# Minibinder design review: conodipine-M alpha chain

The target is the conodipine-M alpha chain from Littorina saxatilis, possibly a single domain of it.

Target sequence: MRLLLLLCLLCMAVWRVDGNCGTVRPNGCSNYGVFTEFEHIFTRACNWHDICYGCARHSRQSCDEHFHRNLLAACRWHYRGYRFHSTRNMCETHANAYRLGVNTFGWLHYNSNKPWFCRGLLSILPGCH

Starting binder sequence: DMPGLSPSERAAYRERLRKMLQRLQANEQKLKDAIELVKAELKEVQSSPDADSEAGRQEIRNLKELIAKIKALIEVIRQAQRQVKEELAQ

Predicted structure:
């Protein structure tokens, strides 16, 4: 009895270590797999958006609005400075495409049910950002 | 990105831009194909006996909205293509 209960608790804790805090994987930013050029600087925004969808942290529309702002901020930070003006503009246009992509197709991945492991301290574990 | 690059760095940058343009063009075509699939579904729903029901009218509205959203995404992809072409022309 105690061993089985302990194994259940350990399975629940280890479940979140897989980096699947919801139904969407960390690199699930792609819609039709369209944009790899800036994925390396969008990873944090994508991971946040995956958690927002998988845990219903906000409405789907609000998740997408926060996503867009986070993507634009990443472009503006990583390509700060006058010499990067062209690359920054291309980055921001890709951010706009990402937002429209998730707005168009994201309903397939949005989890309106809030899983138990998405509440409290478990939502701040590595791999759930 | 252009200022201060060596000739080899500039060539590498231009190669990245050409690959980006190719991917954007391929993605535009995929979305055009998706529009044709949604248009075919819209035509089938519009021809069904239930097209005049509230459920049928709602499905028609949803399919039309989906087409409009995909077209908007294509326009942003075309803007990205123009930006890449302008950079390649310099």
């Amino acid at each position: 009895m105690r061993l089985l209960l302990l194994l259940c608790l350990l399975c629940m804790a280890v479940w979140r270590v897989d980096g699947n805090c919801g139904t969407v994987r960390p690199n699930g930013c792609s819609n039709y797999g369209v944009f790899t050029e800036f994925e390396h600087i969008f990873t944090r925004a994508c991971n946040w958006h995956d958690i927002c969808y998988g845990c219903a942290r906000h409405s789907r529309q609000s998740c997408d609005e926060h996503f867009h702002r986070n993507l634009l901020a990443a472009c503006r930070w990583h390509y700060r400075g006058y010499r990067f003006h062209s690359t920054r503009n291309m980055c921001e246009t890709h951010a706009n495409a990402y937002r429209l992509g998730v707005n168009t197709f994201g309903w397939l991945h949005y989890n309106s049910n809030k899983p138990w492991f998405c509440r409290g301290l478990l939502s701040i574990l590595p791999g759930c950002h | 990105d252009m200022p201060g690059l060596s000739p080899s760095e500039r060539a590498a940058y231009r190669e990245r831009l050409r690959k980006m343009l190719q991917r954007l063009q391929a993605n535009e075509q995929k979305l055009k194909d998706a529009i044709e699939l949604v248009k075919a579904e819209l035509k089938e729903v519009q021809s069904s006996p239930d097209a005049d029901s509230e459920a049928g009218r709602q499905e028609i509205r949803n399919l039309k909205e989906l087409i409009a959203k995909i077209k908007a995404l294509i326009e942003v992809i075309r803007q990205a293509q123009r930006q890449v072409k302008e950079e390649l022309a310099q």

All structures and binding outcomes here are computed predictions, with no affinity measurements behind them.

## L66E and A80V

The first parent, meaning the best design so far, is the starting binder. On its second helix, Leu66 grazes target Thr104 and Phe105, while Ala80 rests against target Thr93. Together, L66E and A80V are predicted to destabilize the complex severely, so neither is kept. The variant has no reliable bound structure. A charge beside a hydrophobic surface or crowding at Thr93 could be responsible.

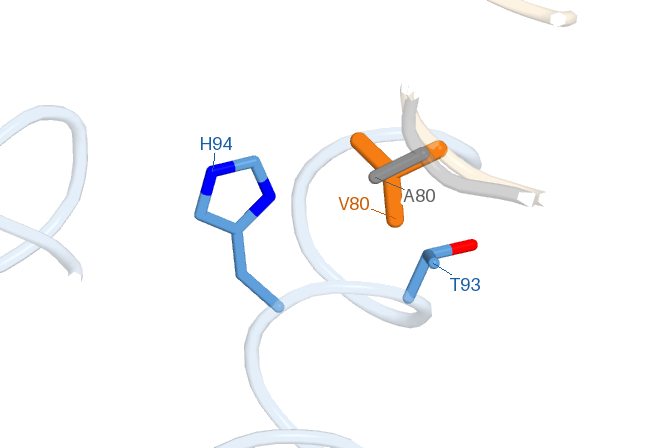
A80V beside target Thr93 and His94, with the old side chain gray, the new one orange and target residues blue. Only one of the repeated predictions is pictured each time, with dashes for its possible hydrogen bonds; the discussion ignores those that don't recur across predictions.

## L73I

Binder Leu73, on helix 2, contacts target Ala97. Swapping it for isoleucine leaves predicted stability about the same, and the parent stays. Ile73 meets target Leu100 and Thr104 instead, while binder Met20 loses target His94 and binder Ile70 loses target Phe105. The gains and losses may cancel.

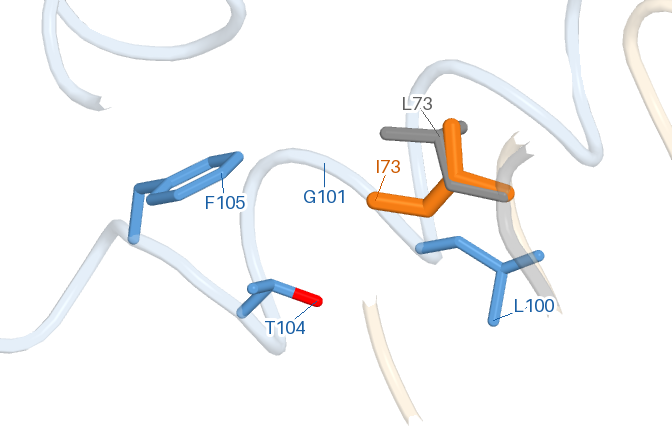
L73I with target Leu100, Gly101, Thr104 and Phe105.

## E44A and E59K

Binder Glu44 on helix 1 and Glu59 on helix 2 have no lasting contact with the target. Changing them to alanine and lysine is predicted to stabilize the complex, and this variant becomes the parent. Neither new residue engages the target, so contacts do not explain the gain, and neither swap can be credited alone.

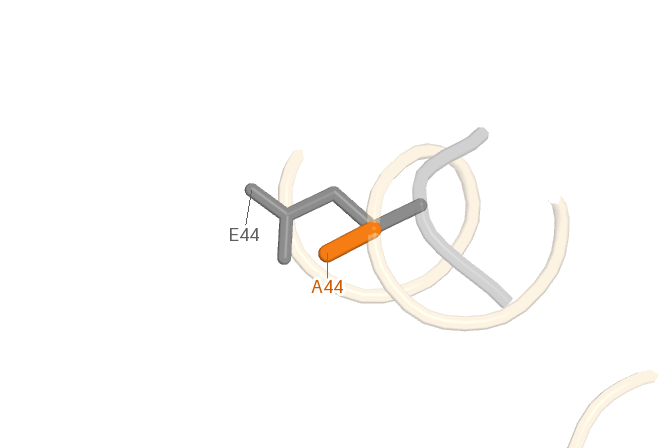
E44A, with no target residue close enough to draw.

## G4Y

Gly4, in the binder's N-terminal loop, makes no persistent target contact. Tyrosine here is predicted to stabilize the complex and is carried forward. Tyr4 brushes target Arg83, while binder Met2 loses target Phe84. An aromatic ring can pair well with arginine, but the contact is light, and stiffening the loop by removing glycine may also contribute.

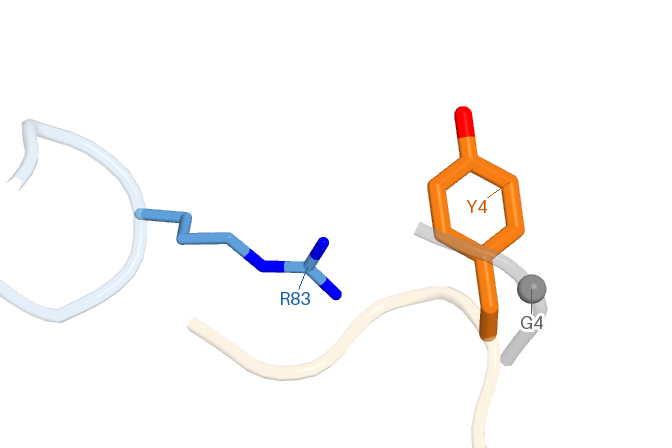
G4Y next to target Arg83.

## V76T

On helix 2, binder Val76 nestles against target Asn96, Ala97 and Leu100. Threonine has nearly the same shape, with a hydroxyl replacing a methyl. The swap is predicted to destabilize the complex sharply and is dropped. Thr76 keeps Asn96 and Ala97 but loses Leu100, suggesting that this site depends on a fully nonpolar side chain.

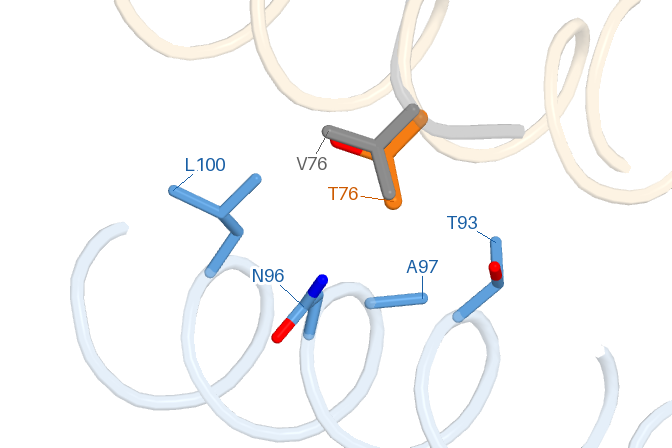
V76T among target Thr93, Asn96, Ala97 and Leu100.

## D1Q

Asp1, at the tip of the binder's N-terminal loop, touches target Phe84 and Ser86 and hydrogen-bonds to the Ser86 backbone. With glutamine there, the complex is predicted to be stabilized, making this the new parent. Gln1 retains only Phe84, so the contacts offer no clear explanation. A neutral side chain may simply cost less to place beside an aromatic ring.

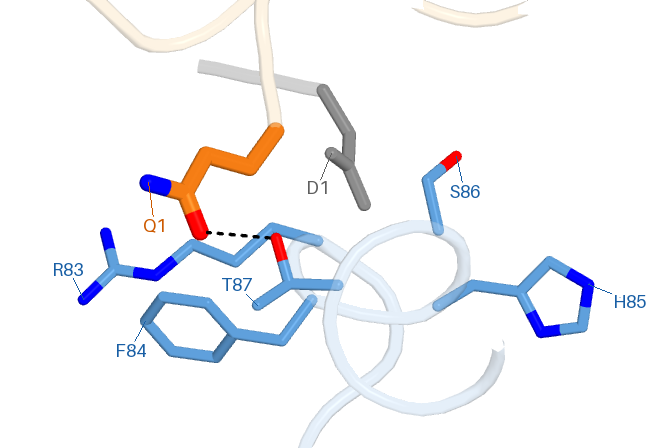
D1Q alongside the target segment from Arg83 to Thr87.

## L17I and E87M

Binder Leu17 on helix 1 lies against target Met90, and binder Glu87 on helix 2 hydrogen-bonds to target Ser86. The variant combining L17I and E87M is predicted to destabilize the complex greatly and is set aside. No dependable binding mode emerges. Methionine cannot replace glutamate's hydrogen bond, and isoleucine's branching may fit Met90 poorly, so either could be at fault.

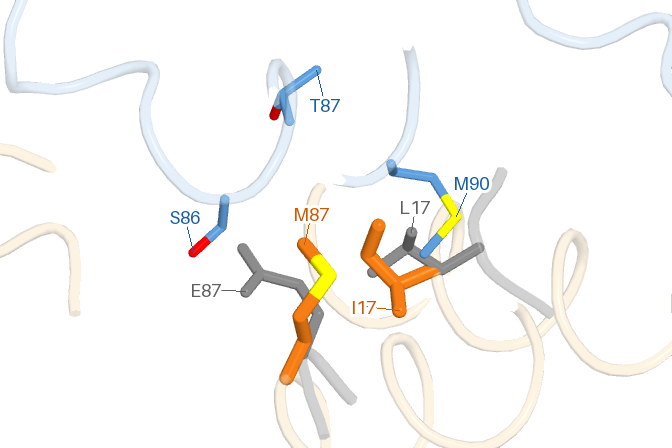
L17I and E87M near target Ser86, Thr87 and Met90.

## K71R

Binder Lys71, on helix 2, does not regularly touch the target. Arginine makes little difference to predicted stability, so lysine remains. Arg71 also stays clear, although binder Ile77 picks up target Phe35. A neutral result is reasonable for a swap that preserves charge outside the interface.

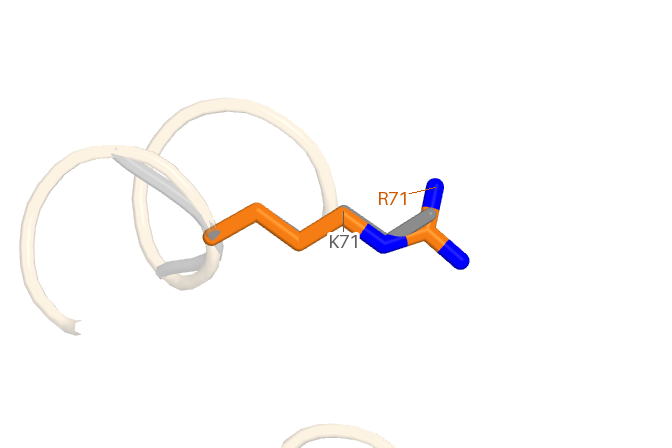
K71R, with no target residue within drawing range.

## L66S

In the current parent, binder Leu66 on helix 2 contacts target Leu7. With serine in its place, modelled stability holds roughly steady, and the parent is retained. Ser66 has no regular target partner, and binder Ile77 again gains target Phe35. The Leu7 contact appears dispensable.

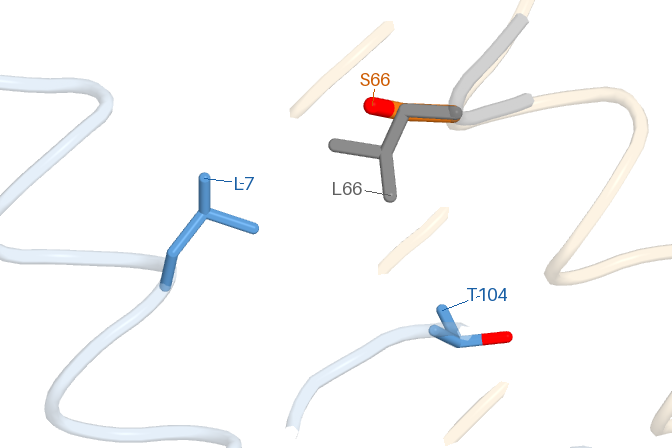
L66S near target Leu7 and Thr104.

## P3E and L73I

Pro3 in the binder's loop has no stable target contact, while binder Leu73 now touches target Ala97 and Leu100. P3E with L73I is predicted neither to stabilize nor to destabilize the complex appreciably, and is not adopted.

Glu3 stays out of the interface, and Ile73 again meets target Leu100 and Thr104. Binder Gln1 gains a hydrogen bond to the target Thr87 backbone, and binder Met20 and Ile77 gain target Met90 and Phe35, respectively. Binder Tyr13 loses its hydrogen bond to Thr87, and binder Leu31 leaves target Phe105. These shifts seem to balance out.

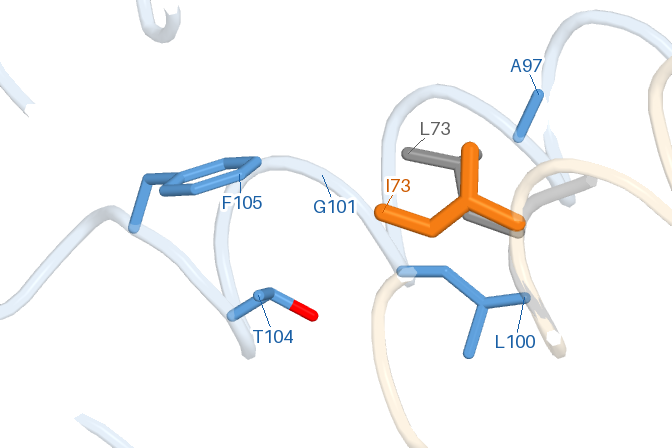
L73I among target Ala97, Leu100, Thr104 and Phe105.

## L66V and V76E

This variant puts valine at binder Leu66, which touches target Leu7, and glutamate at binder Val76, which touches target Asn96, Ala97 and Leu100. The prediction is a heavily destabilized complex, and both swaps are discarded. The binder's placement becomes uncertain. V76E is the likelier cause, since position 66 tolerates serine, whereas even threonine's modest polarity is costly at 76.

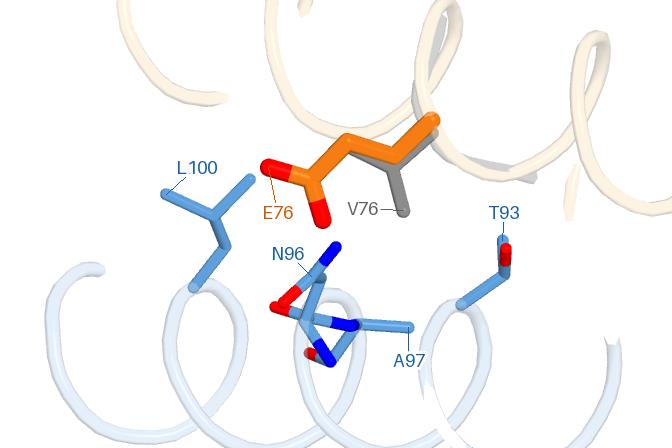
V76E facing target Thr93, Asn96, Ala97 and Leu100.

## E41D and L73V

Binder Glu41 on helix 1 has no consistent target partner, and binder Leu73 sits against target Ala97 and Leu100. Shortening them to aspartate and valine is predicted to destabilize the complex substantially, so the parent stands.

Asp41 remains uninvolved, and Val73 keeps only Leu100. Binder Asn27 gains a hydrogen bond to the target Val34 backbone, and binder Ile77 gains target Phe35. Isoleucine also gives up Ala97 yet is tolerated, so valine may simply be too small. Aspartate could also weaken helix 1.

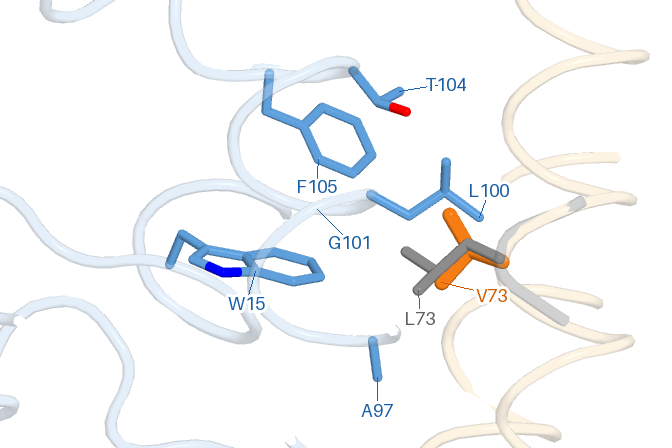
L73V with target Ala97, Leu100, Thr104 and Phe105.

## Q83M

Binder Gln83, on helix 2, leans on target Met90 and hydrogen-bonds to target Thr93. A large destabilization is predicted when methionine replaces it, and glutamine stays. The variant yields no trustworthy docked structure. Methionine is similar in length but lacks the amide, which suggests that the bond to Thr93 matters.

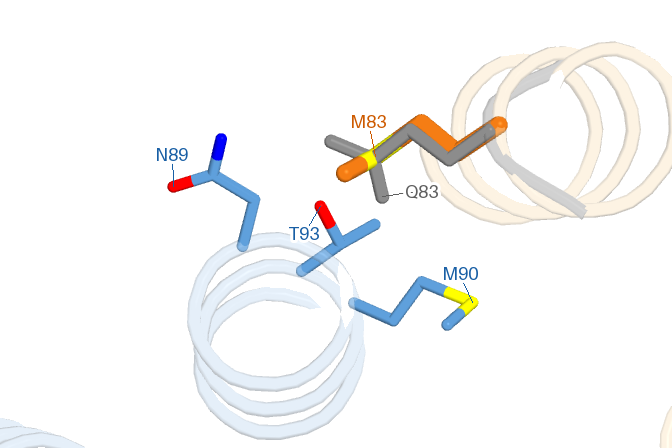
Q83M beside target Asn89, Met90 and Thr93.

## A72E

On helix 2, binder Ala72 only skims target Leu100. Glutamate here leaves the complex about as stable in the prediction and is not carried forward. Glu72 makes fuller contact with Leu100, while binder Leu73 loses it. One contact apparently substitutes for another, with the charge presumably free to face solvent.

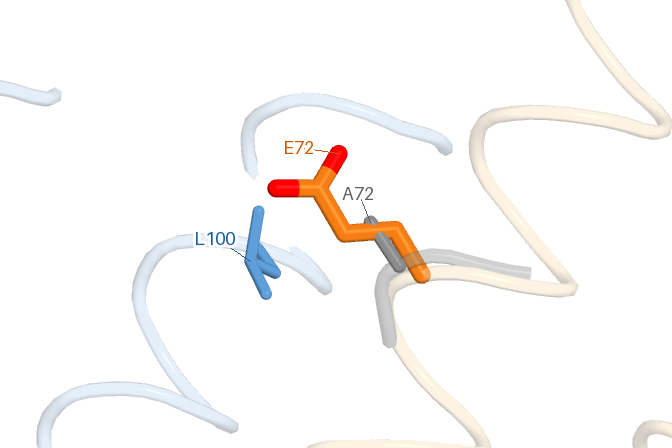
A72E next to target Leu100.

## R23Y

Binder Arg23, on helix 1, donates a hydrogen bond to target Thr36. Tyrosine is predicted to destabilize the complex strongly, and the parent is unchanged. The variant settles into no convincing position on the target. A rigid ring probably cannot reproduce arginine's flexible reach and hydrogen-bond geometry.

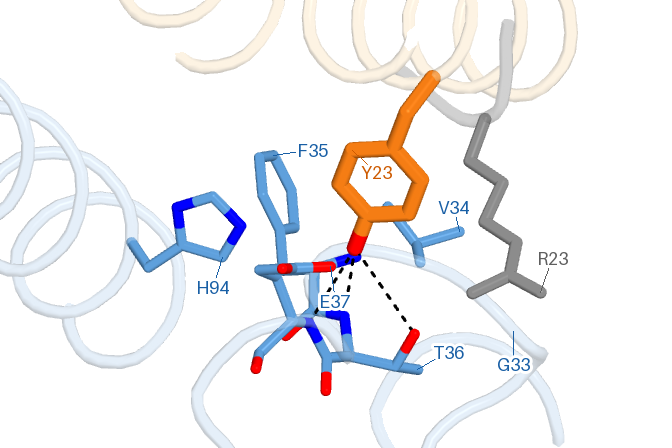
R23Y near the target stretch from Gly33 to Glu37, and His94.

## K69L

Binder Lys69 on helix 2 contacts target Thr104 and lies near the positively charged target Arg60. Leucine removes that like-charge pairing. The complex is predicted to be markedly destabilized, so lysine is kept. With no reliable bound arrangement, the cause is unclear, but lysine's long, polar-tipped chain may suit this spot despite any repulsion.

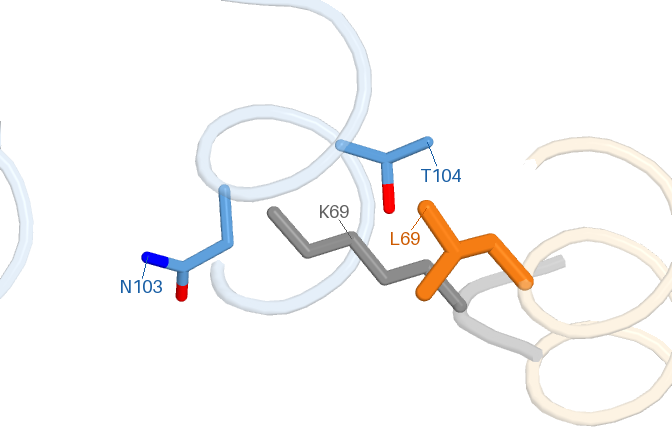
K69L beside target Asn103 and Thr104.

## K30R

Binder Lys30, on helix 1, touches target Ala13 and hydrogen-bonds to its backbone. Predicted stability scarcely moves with arginine, and the swap is not taken up. Arg30 loses the bond and only brushes target Ala13 and Val14, so that bond seems unnecessary, at least while the positive charge remains.

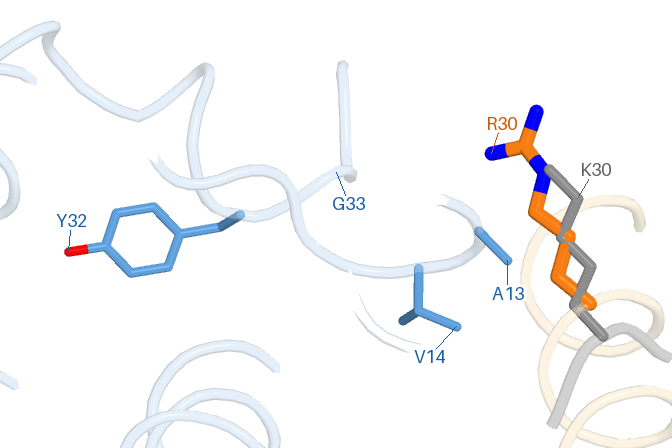
K30R with target Ala13, Val14, Tyr32 and Gly33.

## M20E

Binder Met20 on helix 1 fits against target Glu37, Phe38 and His94. Glutamate in this position is predicted to destabilize the complex badly, and methionine is retained.

Glu20 hydrogen-bonds to His94 and touches target Phe35 and Glu37, but loses Phe38. Binder Met2, Pro3 and Glu87 gain target Thr87, Phe84 and Met90, respectively, while binder Gln1, Tyr4 and Tyr13 lose target Phe84, Arg83 and Thr87. The new hydrogen bond probably cannot repay the cost of burying an acid beside Glu37 and giving up hydrophobic contact.

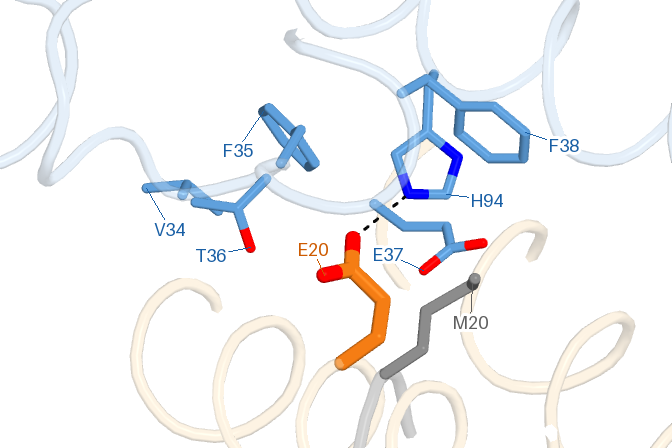
M20E among target Phe35, Glu37, Phe38 and His94.

## R23Q and K30H

On helix 1, binder Arg23 hydrogen-bonds to target Thr36, and binder Lys30 to the target Ala13 backbone. Glutamine at 23 with histidine at 30 is predicted to destabilize the complex severely, and neither is kept. No credible binding geometry results. The earlier cost of R23Y points toward losing Arg23, though histidine's largely uncharged ring could contribute.

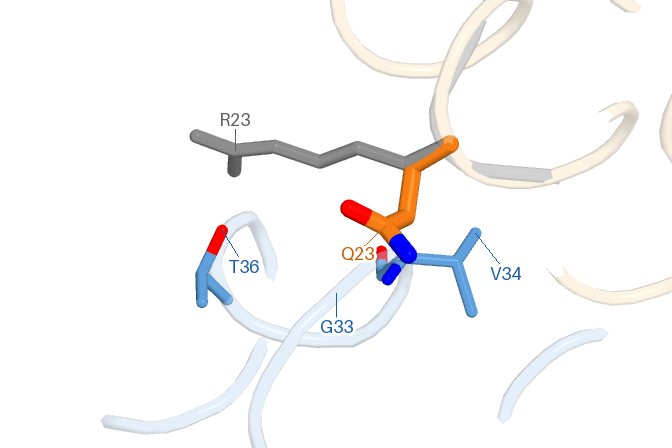
R23Q near target Gly33, Val34 and Thr36.

## The final design

The best design carries D1Q, G4Y, E44A and E59K. Relative to the start, these swaps are predicted to stabilize the complex greatly, and the interface is modelled with confidence.

Final binder sequence: QMPYLSPSERAAYRERLRKMLQRLQANEQKLKDAIELVKAELKAVQSSPDADSEAGRQKIRNLKELIAKIKALIEVIRQAQRQVKEELAQ

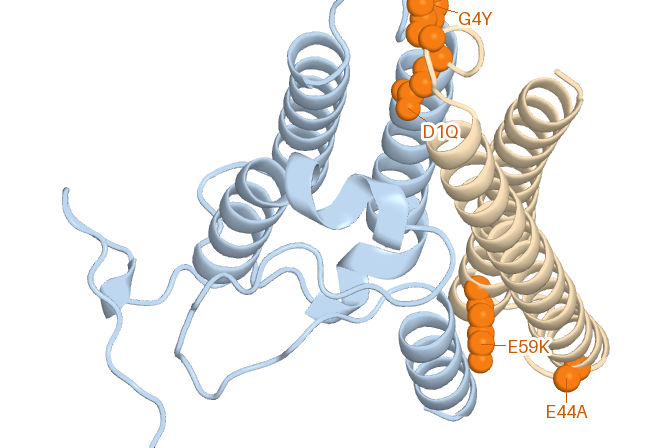
The final complex, with the target pale blue, the binder pale orange and the changed side chains as orange spheres.

## What the target wants

The predictions favor a hydrophobic center: binder Met20 against target Phe38 and His94, Val76 against target Ala97 and Leu100, and leucine or isoleucine at binder position 73. Avoid an acid at 20 and polar residues at 76, and be wary of shrinking 73.

Around that center, they favor long polar side chains: binder Arg23 for target Thr36, Gln83 for target Thr93 and Lys69 beside target Thr104. Aromatic or aliphatic replacements tried there are all costly. Binder Leu17, Ala80 and Glu87 are prudent to keep, although they change only in paired swaps. Binder Arg16 forms a salt bridge with target Glu37, but its importance is untested.

Binder positions 30, 66, 71 and 72 each tolerate a swap without benefit. The predicted gains lie at the periphery, with neutral Gln1 and aromatic Tyr4 by target Phe84 and Arg83, and with the joint removal of the binder's acids at 44 and 59.